Researcher: The target is a DUF1491 domain-containing protein from Alphaproteobacteria: MFGIATSIIVQRLTQMVNNQAGYAVVVHRGDPTGGILLVLLEHPCGINLFQPERHLETNTIEWRLAKENMPEAEARQWVEHYTSFDADAWVISLEGKGSDDAMALLQDLVA

The starting nanobody, numbered sequentially along its chain, is: QVQLQESGGGLVQPGGSLRLSCAASGTDFRFLAMGWYRQAPGKERELVASISPRGRTKYAESVEGRFTISRDNVKNTLYLQMNSLKPEDTAMYYCRDPIYESWGQGTQVTVSS

Backbone model:
């Protein structure tokens, strides 16, 4: 999927956020080697969902905004539904300090 | 935006076969879990088959053993091979992306003598 084990990506991201006194949690654990990664960014206005998209022309992966400003209950419901459909997917939630740096690291790790 | 286009439907006799295609554009579909759904007149849409990005498949009991879902990540195309078709399989068939919750326009499958 990403050229690096998804479990390693998740470990690096969660450590970065938590080490900067943010809050990171694994919402759903997927396949450690090849599960896709979905990222929930939590902010005061709601929860944003990001998913990977590969552009064949540039051979780059972008984290595209797929859902915006979800209330917490809606996000939890969506995660439960989606992971019943794709149990190999990883879902992580990032909040607070370090979240922007984690998204930048994510971009570098999958490049 | 993800765009989905179904094709391959038609009129077929009971016991016949059809192969549906769903072309995806606007994204590299290898990251998407995909599904085939169907809707018969007066009924709700139901999941027929799903396939994960890694190729793991699930089927509705009513079609297991007769239908096969597959994907070609190079061509960004999802397939549904339908064998041993029955009149009960008559429906509009849709492919779907559960992340963006996109639907195609559908392709009609009609099984009758």
């Amino acid at each position: 999927m990403f050229g690096i084990a998804t479990s390693i990506i998740v470990q690096r991201l969660t450590q970065m956020v938590n080490n900067q006194a943010g809050y990171a949690v694994v919402v759903h654990r997927g396949d450690p080697t090849g599960g896709i990664l979905l990222v929930l960014l939590e902010h005061p206005c709601g929860i944003n969902l990001f998913q990977p998209e590969r552009h064949l022309e540039t051979n780059t992966i972008e984290w595209r905004l797929a859902k915006e400003n979800m209330p917490e209950a809606e996000a939890r419901q969506w995660v439960e539904h989606y992971t019943s459909f794709d149990a190999d997917a990883w879902v992580i939630s990032l909040e607070g300090k370090g979240s922007d740096d984690a998204m930048a690291l994510l971009q570098d790790l999958v490049a | 935006q993800v765009q989905l286009q179904e094709s391959g439907g038609g009129l077929v006799q009971p016991g016949g076969s059809l192969r549906l295609s769903c072309a995806a554009s606007g994204t590299d579909f290898r990251f998407l879990a995909m599904g085939w759904y169907r809707q018969a007149p007066g009924k709700e849409r139901e999941l027929v088959a799903s396939i994960s990005p890694r190729g793991r498949t699930k089927y509705a009991e009513s079609v297991e053993g007769r239908f096969t879902i597959s994907r070609d990540n190079v061509k960004n195309t999802l397939y549904l091979q339908m064998n041993s078709l029955k009149p009960e399989d008559t429906a509009m068939y849709y492919c779907r992306d559960p992340i963006y919750e996109s639907w195609g326009q559908g392709t009609q499958v009609t099984v009758s003598s």

Modeller: All structures and binding effects here are computed predictions, and none is a measurement.

Researcher: What does G35K do in the binder's CDR1?

Modeller: The starting design has no reliable pose, so Gly35 has no contacts to describe. The predicted effect is negative. The lysine candidate's placement is also uncertain, which leaves the result unexplained.

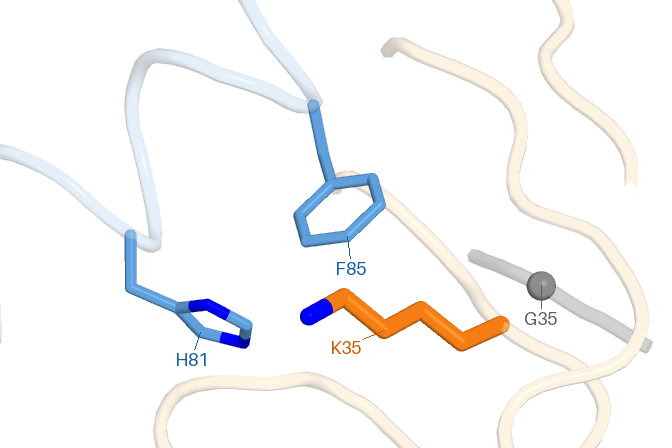
G35K near target His81 and Phe85, with the old side chain in gray, the new one in orange and target residues in blue. Each close-up shows one of several predicted models, with close polar atoms joined by dashes; the discussion ignores those that don't recur across predictions.

Researcher: And G35R, at the same glycine?

Modeller: Against the starting design, this too has a negative predicted effect, again without a dependable pose. The position may not suit long, positively charged side chains.

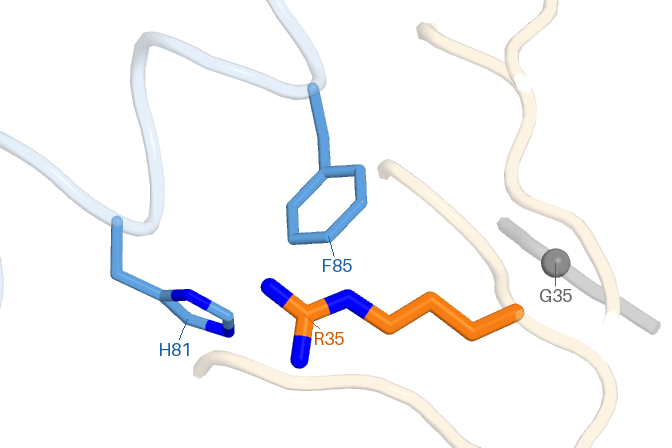
G35R near target His81 and Phe85.

Researcher: What about R54L in CDR2?

Modeller: The binder's Arg54 has no contacts that can be trusted. The predicted effect is large and positive, making this the best design so far. A clear pose emerges, with Leu54 against target Asp31, Gly34 and Asp88. Despite those acidic neighbours, this loop surface seems to prefer a shorter, nonpolar side chain to arginine.

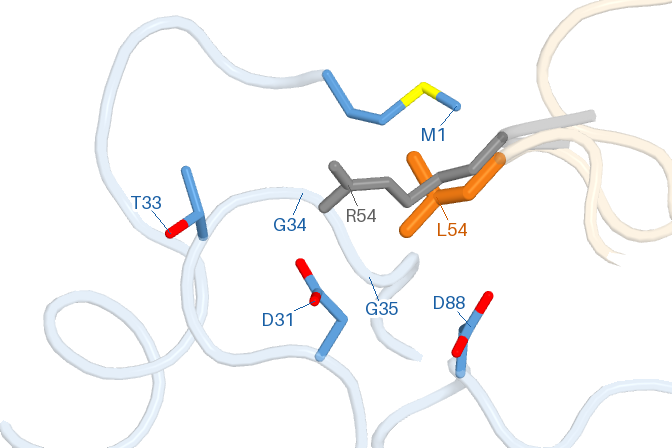
R54L with target Met1, Asp31, Gly34 and Asp88.

Researcher: Keeping Leu54, how does R56F fare?

Modeller: The binder's Arg56, in CDR2, rests on target Ala87 and forms a salt bridge with Asp88. The mutation's predicted effect is negative. Phenylalanine only grazes Asp88, and binder Ala33 loses contact with target Phe85. A bulky ring probably sits poorly beside this acidic loop.

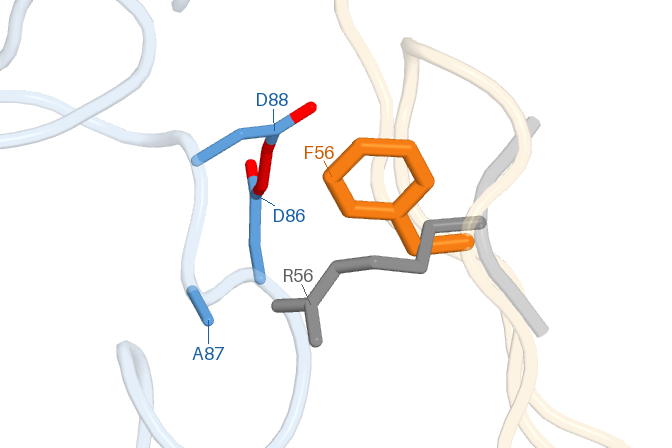
R56F with target Asp86, Ala87 and Asp88.

Researcher: What happens with S52M?

Modeller: Ser52, in the binder's CDR2, lies against target Asp86. Here the predicted effect is negative. Methionine reaches target Phe85 as well, but binder Lys58 loses its hydrogen bond to the backbone of target Ser84. The extra bulk may nudge CDR2 out of place.

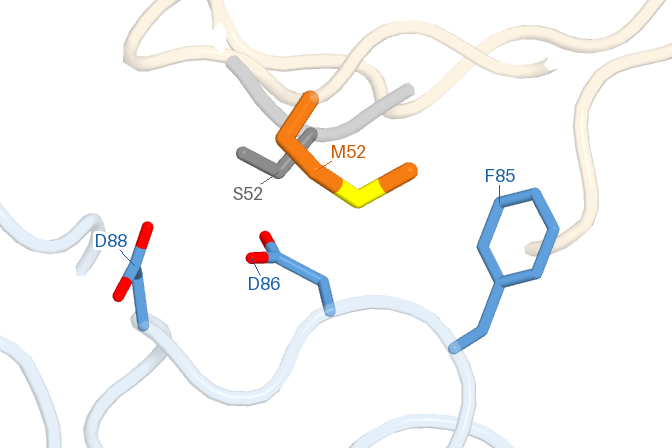
S52M with target Phe85, Asp86 and Asp88.

Researcher: And F31Y in CDR1?

Modeller: The binder's Phe31 nestles among target Met1, Phe2, Pro52, Glu53, Arg54 and Ile61. Adding the hydroxyl has a negative predicted effect. Tyrosine hydrogen-bonds to the Met1 backbone but gives up Phe2, Pro52 and Glu53. Satisfying the polar group may pull the ring from its seat.

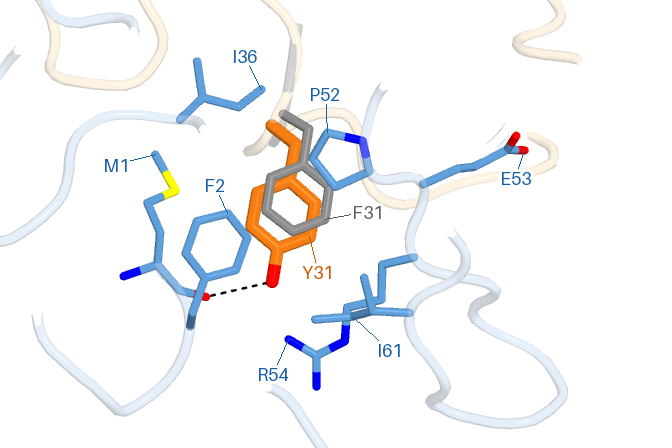
F31Y with target Met1, Phe2, Pro52, Glu53, Arg54 and Ile61.

Researcher: How about P98E in CDR3?

Modeller: The binder's Pro98 touches Tyr82 and Phe85 on a target helix. The predicted effect is positive, so Glu98 joins Leu54 in the best design so far. Glutamate touches the same two rings, while binder Thr27 loses its hydrogen bond to target Glu53 and binder Phe31 leaves target Phe2. These contacts don't explain the gain; removing proline's backbone constraint may help CDR3 settle.

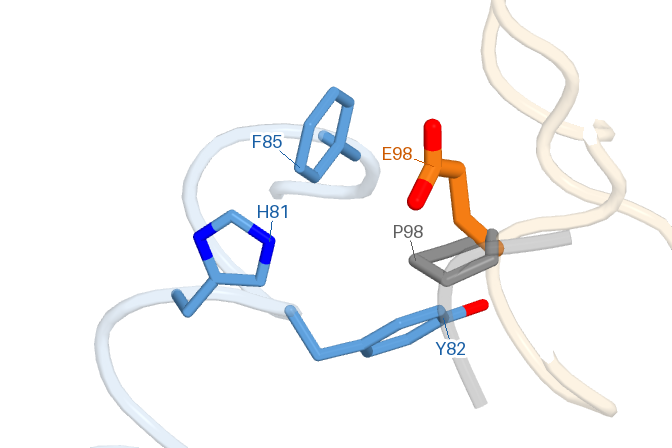
P98E with target His81, Tyr82 and Phe85.

Researcher: What does I99L do next door?

Modeller: The binder's Ile99 contacts target Gln51 and Tyr82, and its backbone hydrogen-bonds to Gln51. This mutation has a large positive predicted effect and is carried forward. Leucine keeps those interactions. Binder Phe31 and Ala33 now meet target Phe2 and Phe85 respectively, though binder Glu98 leaves target Tyr82. Moving the side-chain branch away from the backbone may let CDR1 and CDR3 seat better together.

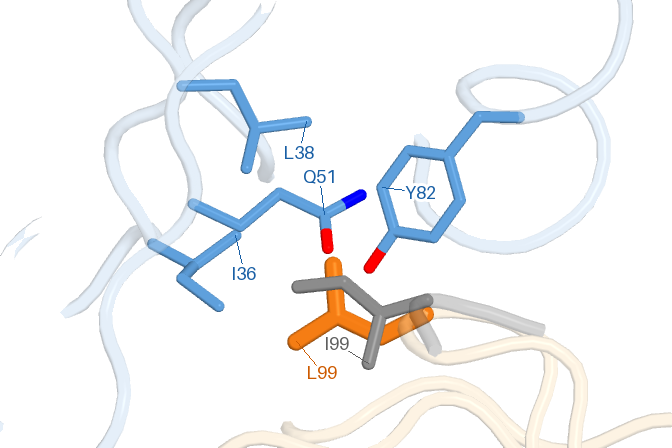
I99L with target Ile36, Leu38, Gln51 and Tyr82.

Researcher: With Leu54, Glu98 and Leu99 in place, what about G26S?

Modeller: Gly26, in the binder's CDR1, only brushes target Leu56. The predicted effect comes out negative. Serine finds no lasting partner, and binder Phe31 loses target Glu53, although the backbone of binder Gln1 gains a hydrogen bond to that residue. Glycine's flexibility may help shape the loop.

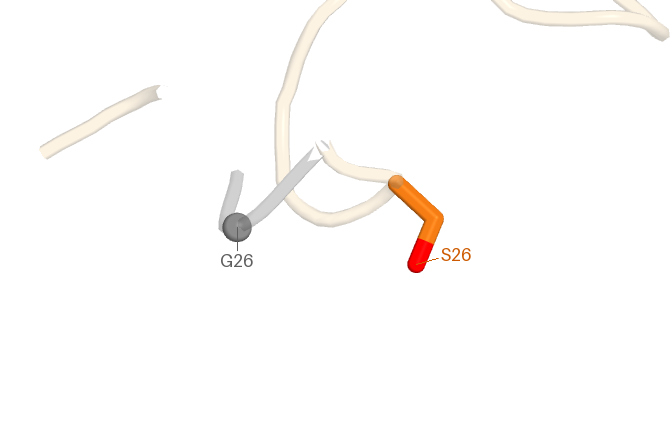
G26S with the old binder laid onto the new pose and no target residue close enough to draw.

Researcher: And L54M?

Modeller: In the best design so far, binder Leu54 lies against target Asp31 and Asp88. The predicted effect is neutral, so leucine stays. Methionine keeps both contacts, though binder Phe31 slips off target Phe2. Either nonpolar side chain seems to cover this spot adequately.

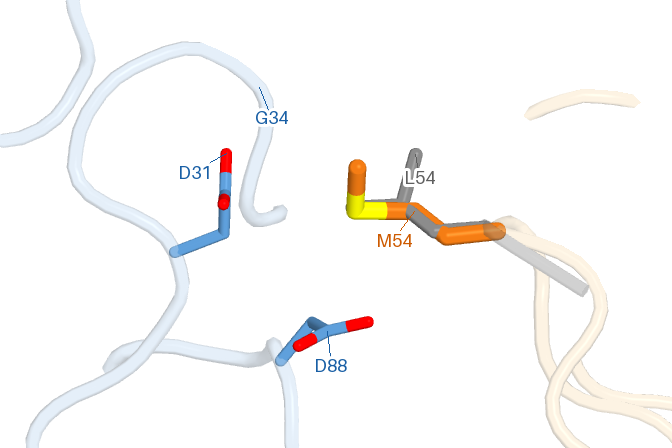
L54M with target Asp31, Gly34 and Asp88.

Researcher: What comes of Y100S in CDR3?

Modeller: The binder's Tyr100 leans on target Arg64 and hydrogen-bonds to the backbone of target Pro52. Replacing it has a negative predicted effect. Serine holds no stable contact, probably because it is too short. Binder Leu99 picks up target Leu38 and Trp78 but loses its hydrogen bond to Gln51, and two CDR1 contacts disappear. Tyrosine may help anchor the whole arrangement.

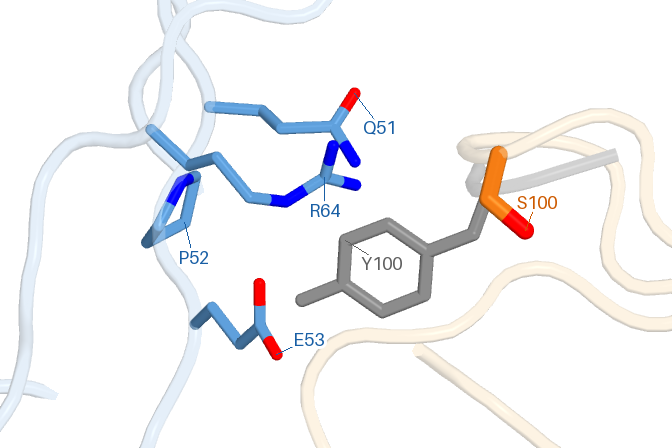
Y100S with target Gln51, Pro52, Glu53 and Arg64.

Researcher: How does S52T fare?

Modeller: Binder Ser52 still sits on target Asp86. For this candidate the predicted effect is negative. Threonine keeps that contact, but binder Ala33 and Ser50 both lose target Phe85. Together with the methionine result, this suggests little room for anything larger than serine.

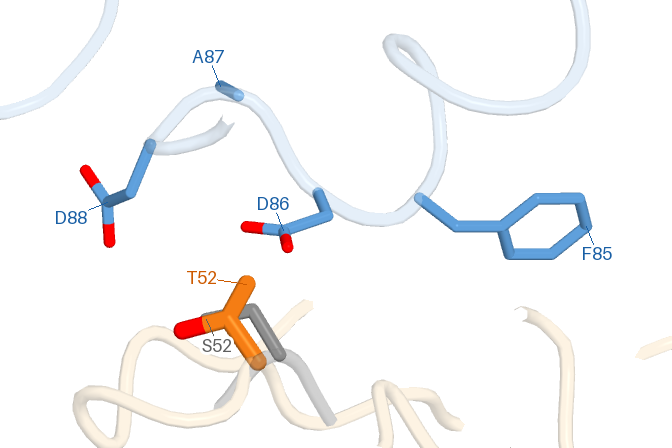
S52T with target Phe85, Asp86, Ala87 and Asp88.

Researcher: What about D28Y in CDR1?

Modeller: The binder's Asp28 forms a salt bridge with the target's Arg54. The predicted effect is strongly negative. Tyrosine touches target Arg54 and Leu56 but cannot pair charges, and binder Phe31 loses target Phe2 and Arg54. The bridge probably helps position CDR1.

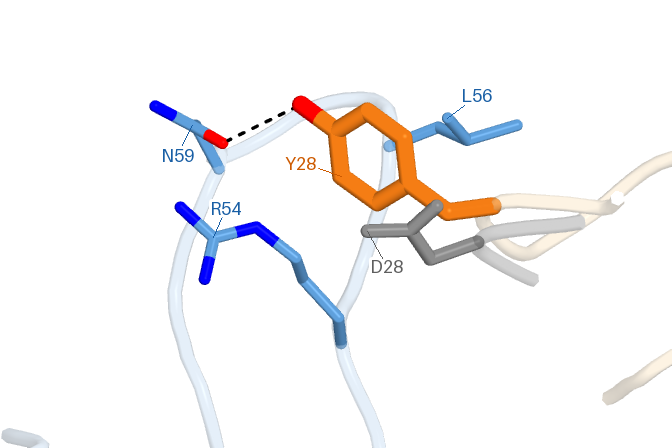
D28Y with target Arg54, Leu56 and Asn59.

Researcher: And D28K?

Modeller: This replaces the same salt-bridging aspartate, and the predicted effect is again large and negative. Lysine also reaches target Arg54 and Leu56, bringing a positive charge toward the arginine, while binder Phe31 loses target Phe2, Pro52 and Glu53. Both mutations point to a need for negative charge here.

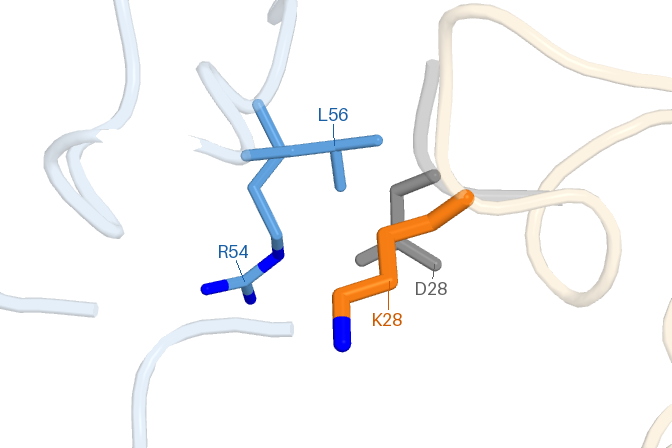
D28K with target Arg54 and Leu56.

Researcher: What does R56S do?

Modeller: Binder Arg56 lies against target Asp88 and pairs with its charge. The predicted effect is essentially nil, and arginine is retained. Serine hardly reaches Asp88, so this salt bridge looks dispensable. The earlier phenylalanine penalty, though seen before the CDR3 mutations, may therefore reflect the ring more than the missing charge.

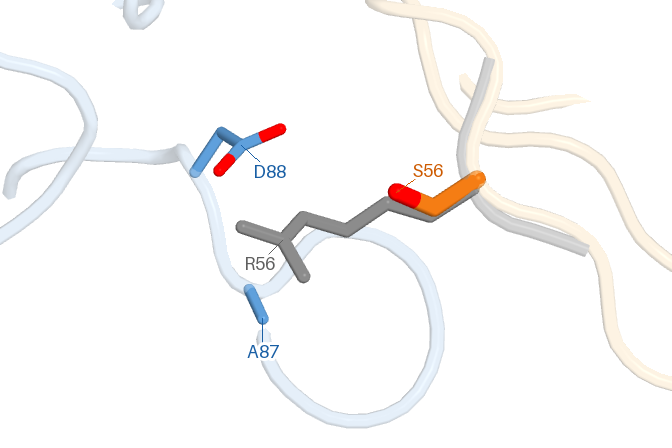
R56S with target Ala87 and Asp88.

Researcher: And E98N?

Modeller: The binder's Glu98 touches target Phe85. This candidate's predicted effect is neutral, so glutamate stays. Asparagine keeps that contact, although binder Ala33 loses its own with Phe85. Negative charge seems unnecessary here, consistent with the earlier gain coming from removing proline.

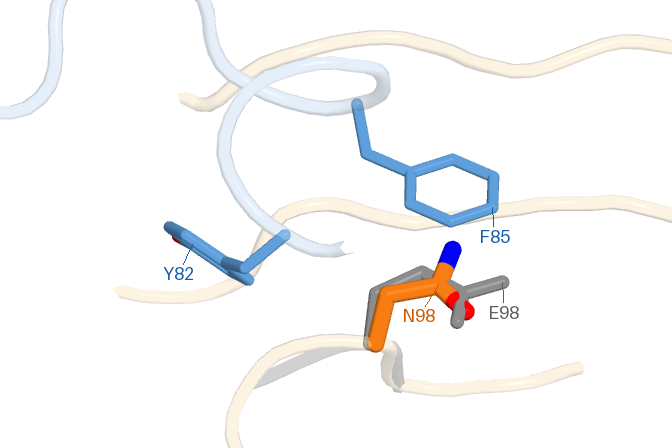
E98N with target Tyr82 and Phe85.

Researcher: How does F31R turn out?

Modeller: Binder Phe31 is surrounded by target Met1, Phe2, Ile36, Pro52, Glu53, Arg54 and Ile61. The mutation has a large negative predicted effect. Arginine keeps only Met1, hydrogen-bonding to its backbone, and brings its charge near the target's Arg54. Binder Tyr100 also loses target Arg64. As with tyrosine, a hydrogen bond apparently cannot replace the ring's snug fit.

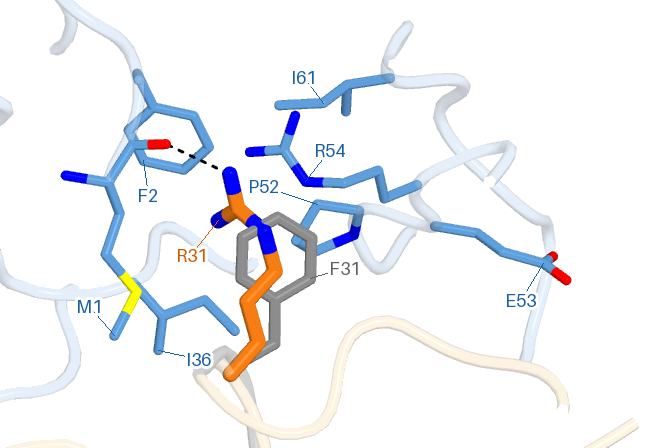
F31R with target Met1, Phe2, Ile36, Pro52, Glu53, Arg54 and Ile61.

Researcher: Which design is best overall?

Modeller: The one carrying R54L, P98E and I99L. Their combined predicted effect is large and positive, and the interface is now modelled with confidence.

Its sequence is: QVQLQESGGGLVQPGGSLRLSCAASGTDFRFLAMGWYRQAPGKERELVASISPLGRTKYAESVEGRFTISRDNVKNTLYLQMNSLKPEDTAMYYCRDELYESWGQGTQVTVSS

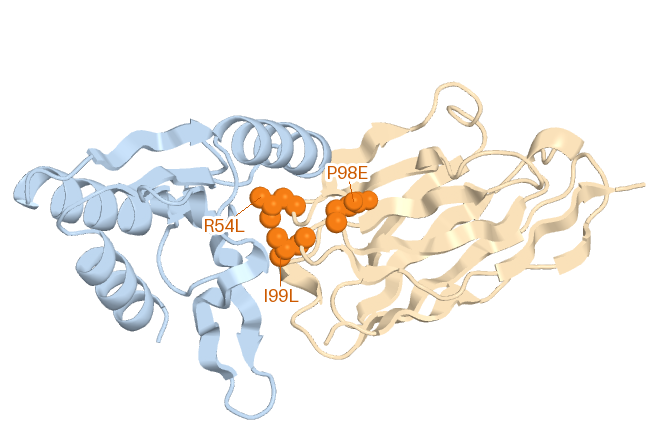
The whole final complex, with the target in pale blue, the binder in pale orange and side chains that differ from the start as orange spheres.

Researcher: What does this target want from a binder?

Modeller: In CDR1, the predictions favor phenylalanine at position 31, filling the largely nonpolar site around target Phe2, Ile36 and Ile61, with Asp28 paired to the target's Arg54. In CDR2, they favor leucine or methionine at 54 and a small serine at 52. In CDR3, they favor leucine at 99 against target Gln51 and Tyr82, and tyrosine at 100 reaching target Pro52 and Arg64. Position 98 accepts glutamate or asparagine, and 56 accepts arginine or serine.

Target Phe85 gathers binder Ala33, Leu47, Ser50 and Glu98, and several poorer candidates loosen that cluster. Binder Lys58 hydrogen-bonds to the backbone of target Ser84, and binder Glu101 pairs with target Lys67, though neither binder position is varied here.

The predictions argue against polar additions at binder position 31, losing the acid at 28, extra bulk at 52, phenylalanine at 56 and shrinking Tyr100. They also prefer Gly26 to serine and, without a pose to explain it, Gly35 to lysine or arginine. Throughout, a new contact tends not to help when it disturbs those already in place.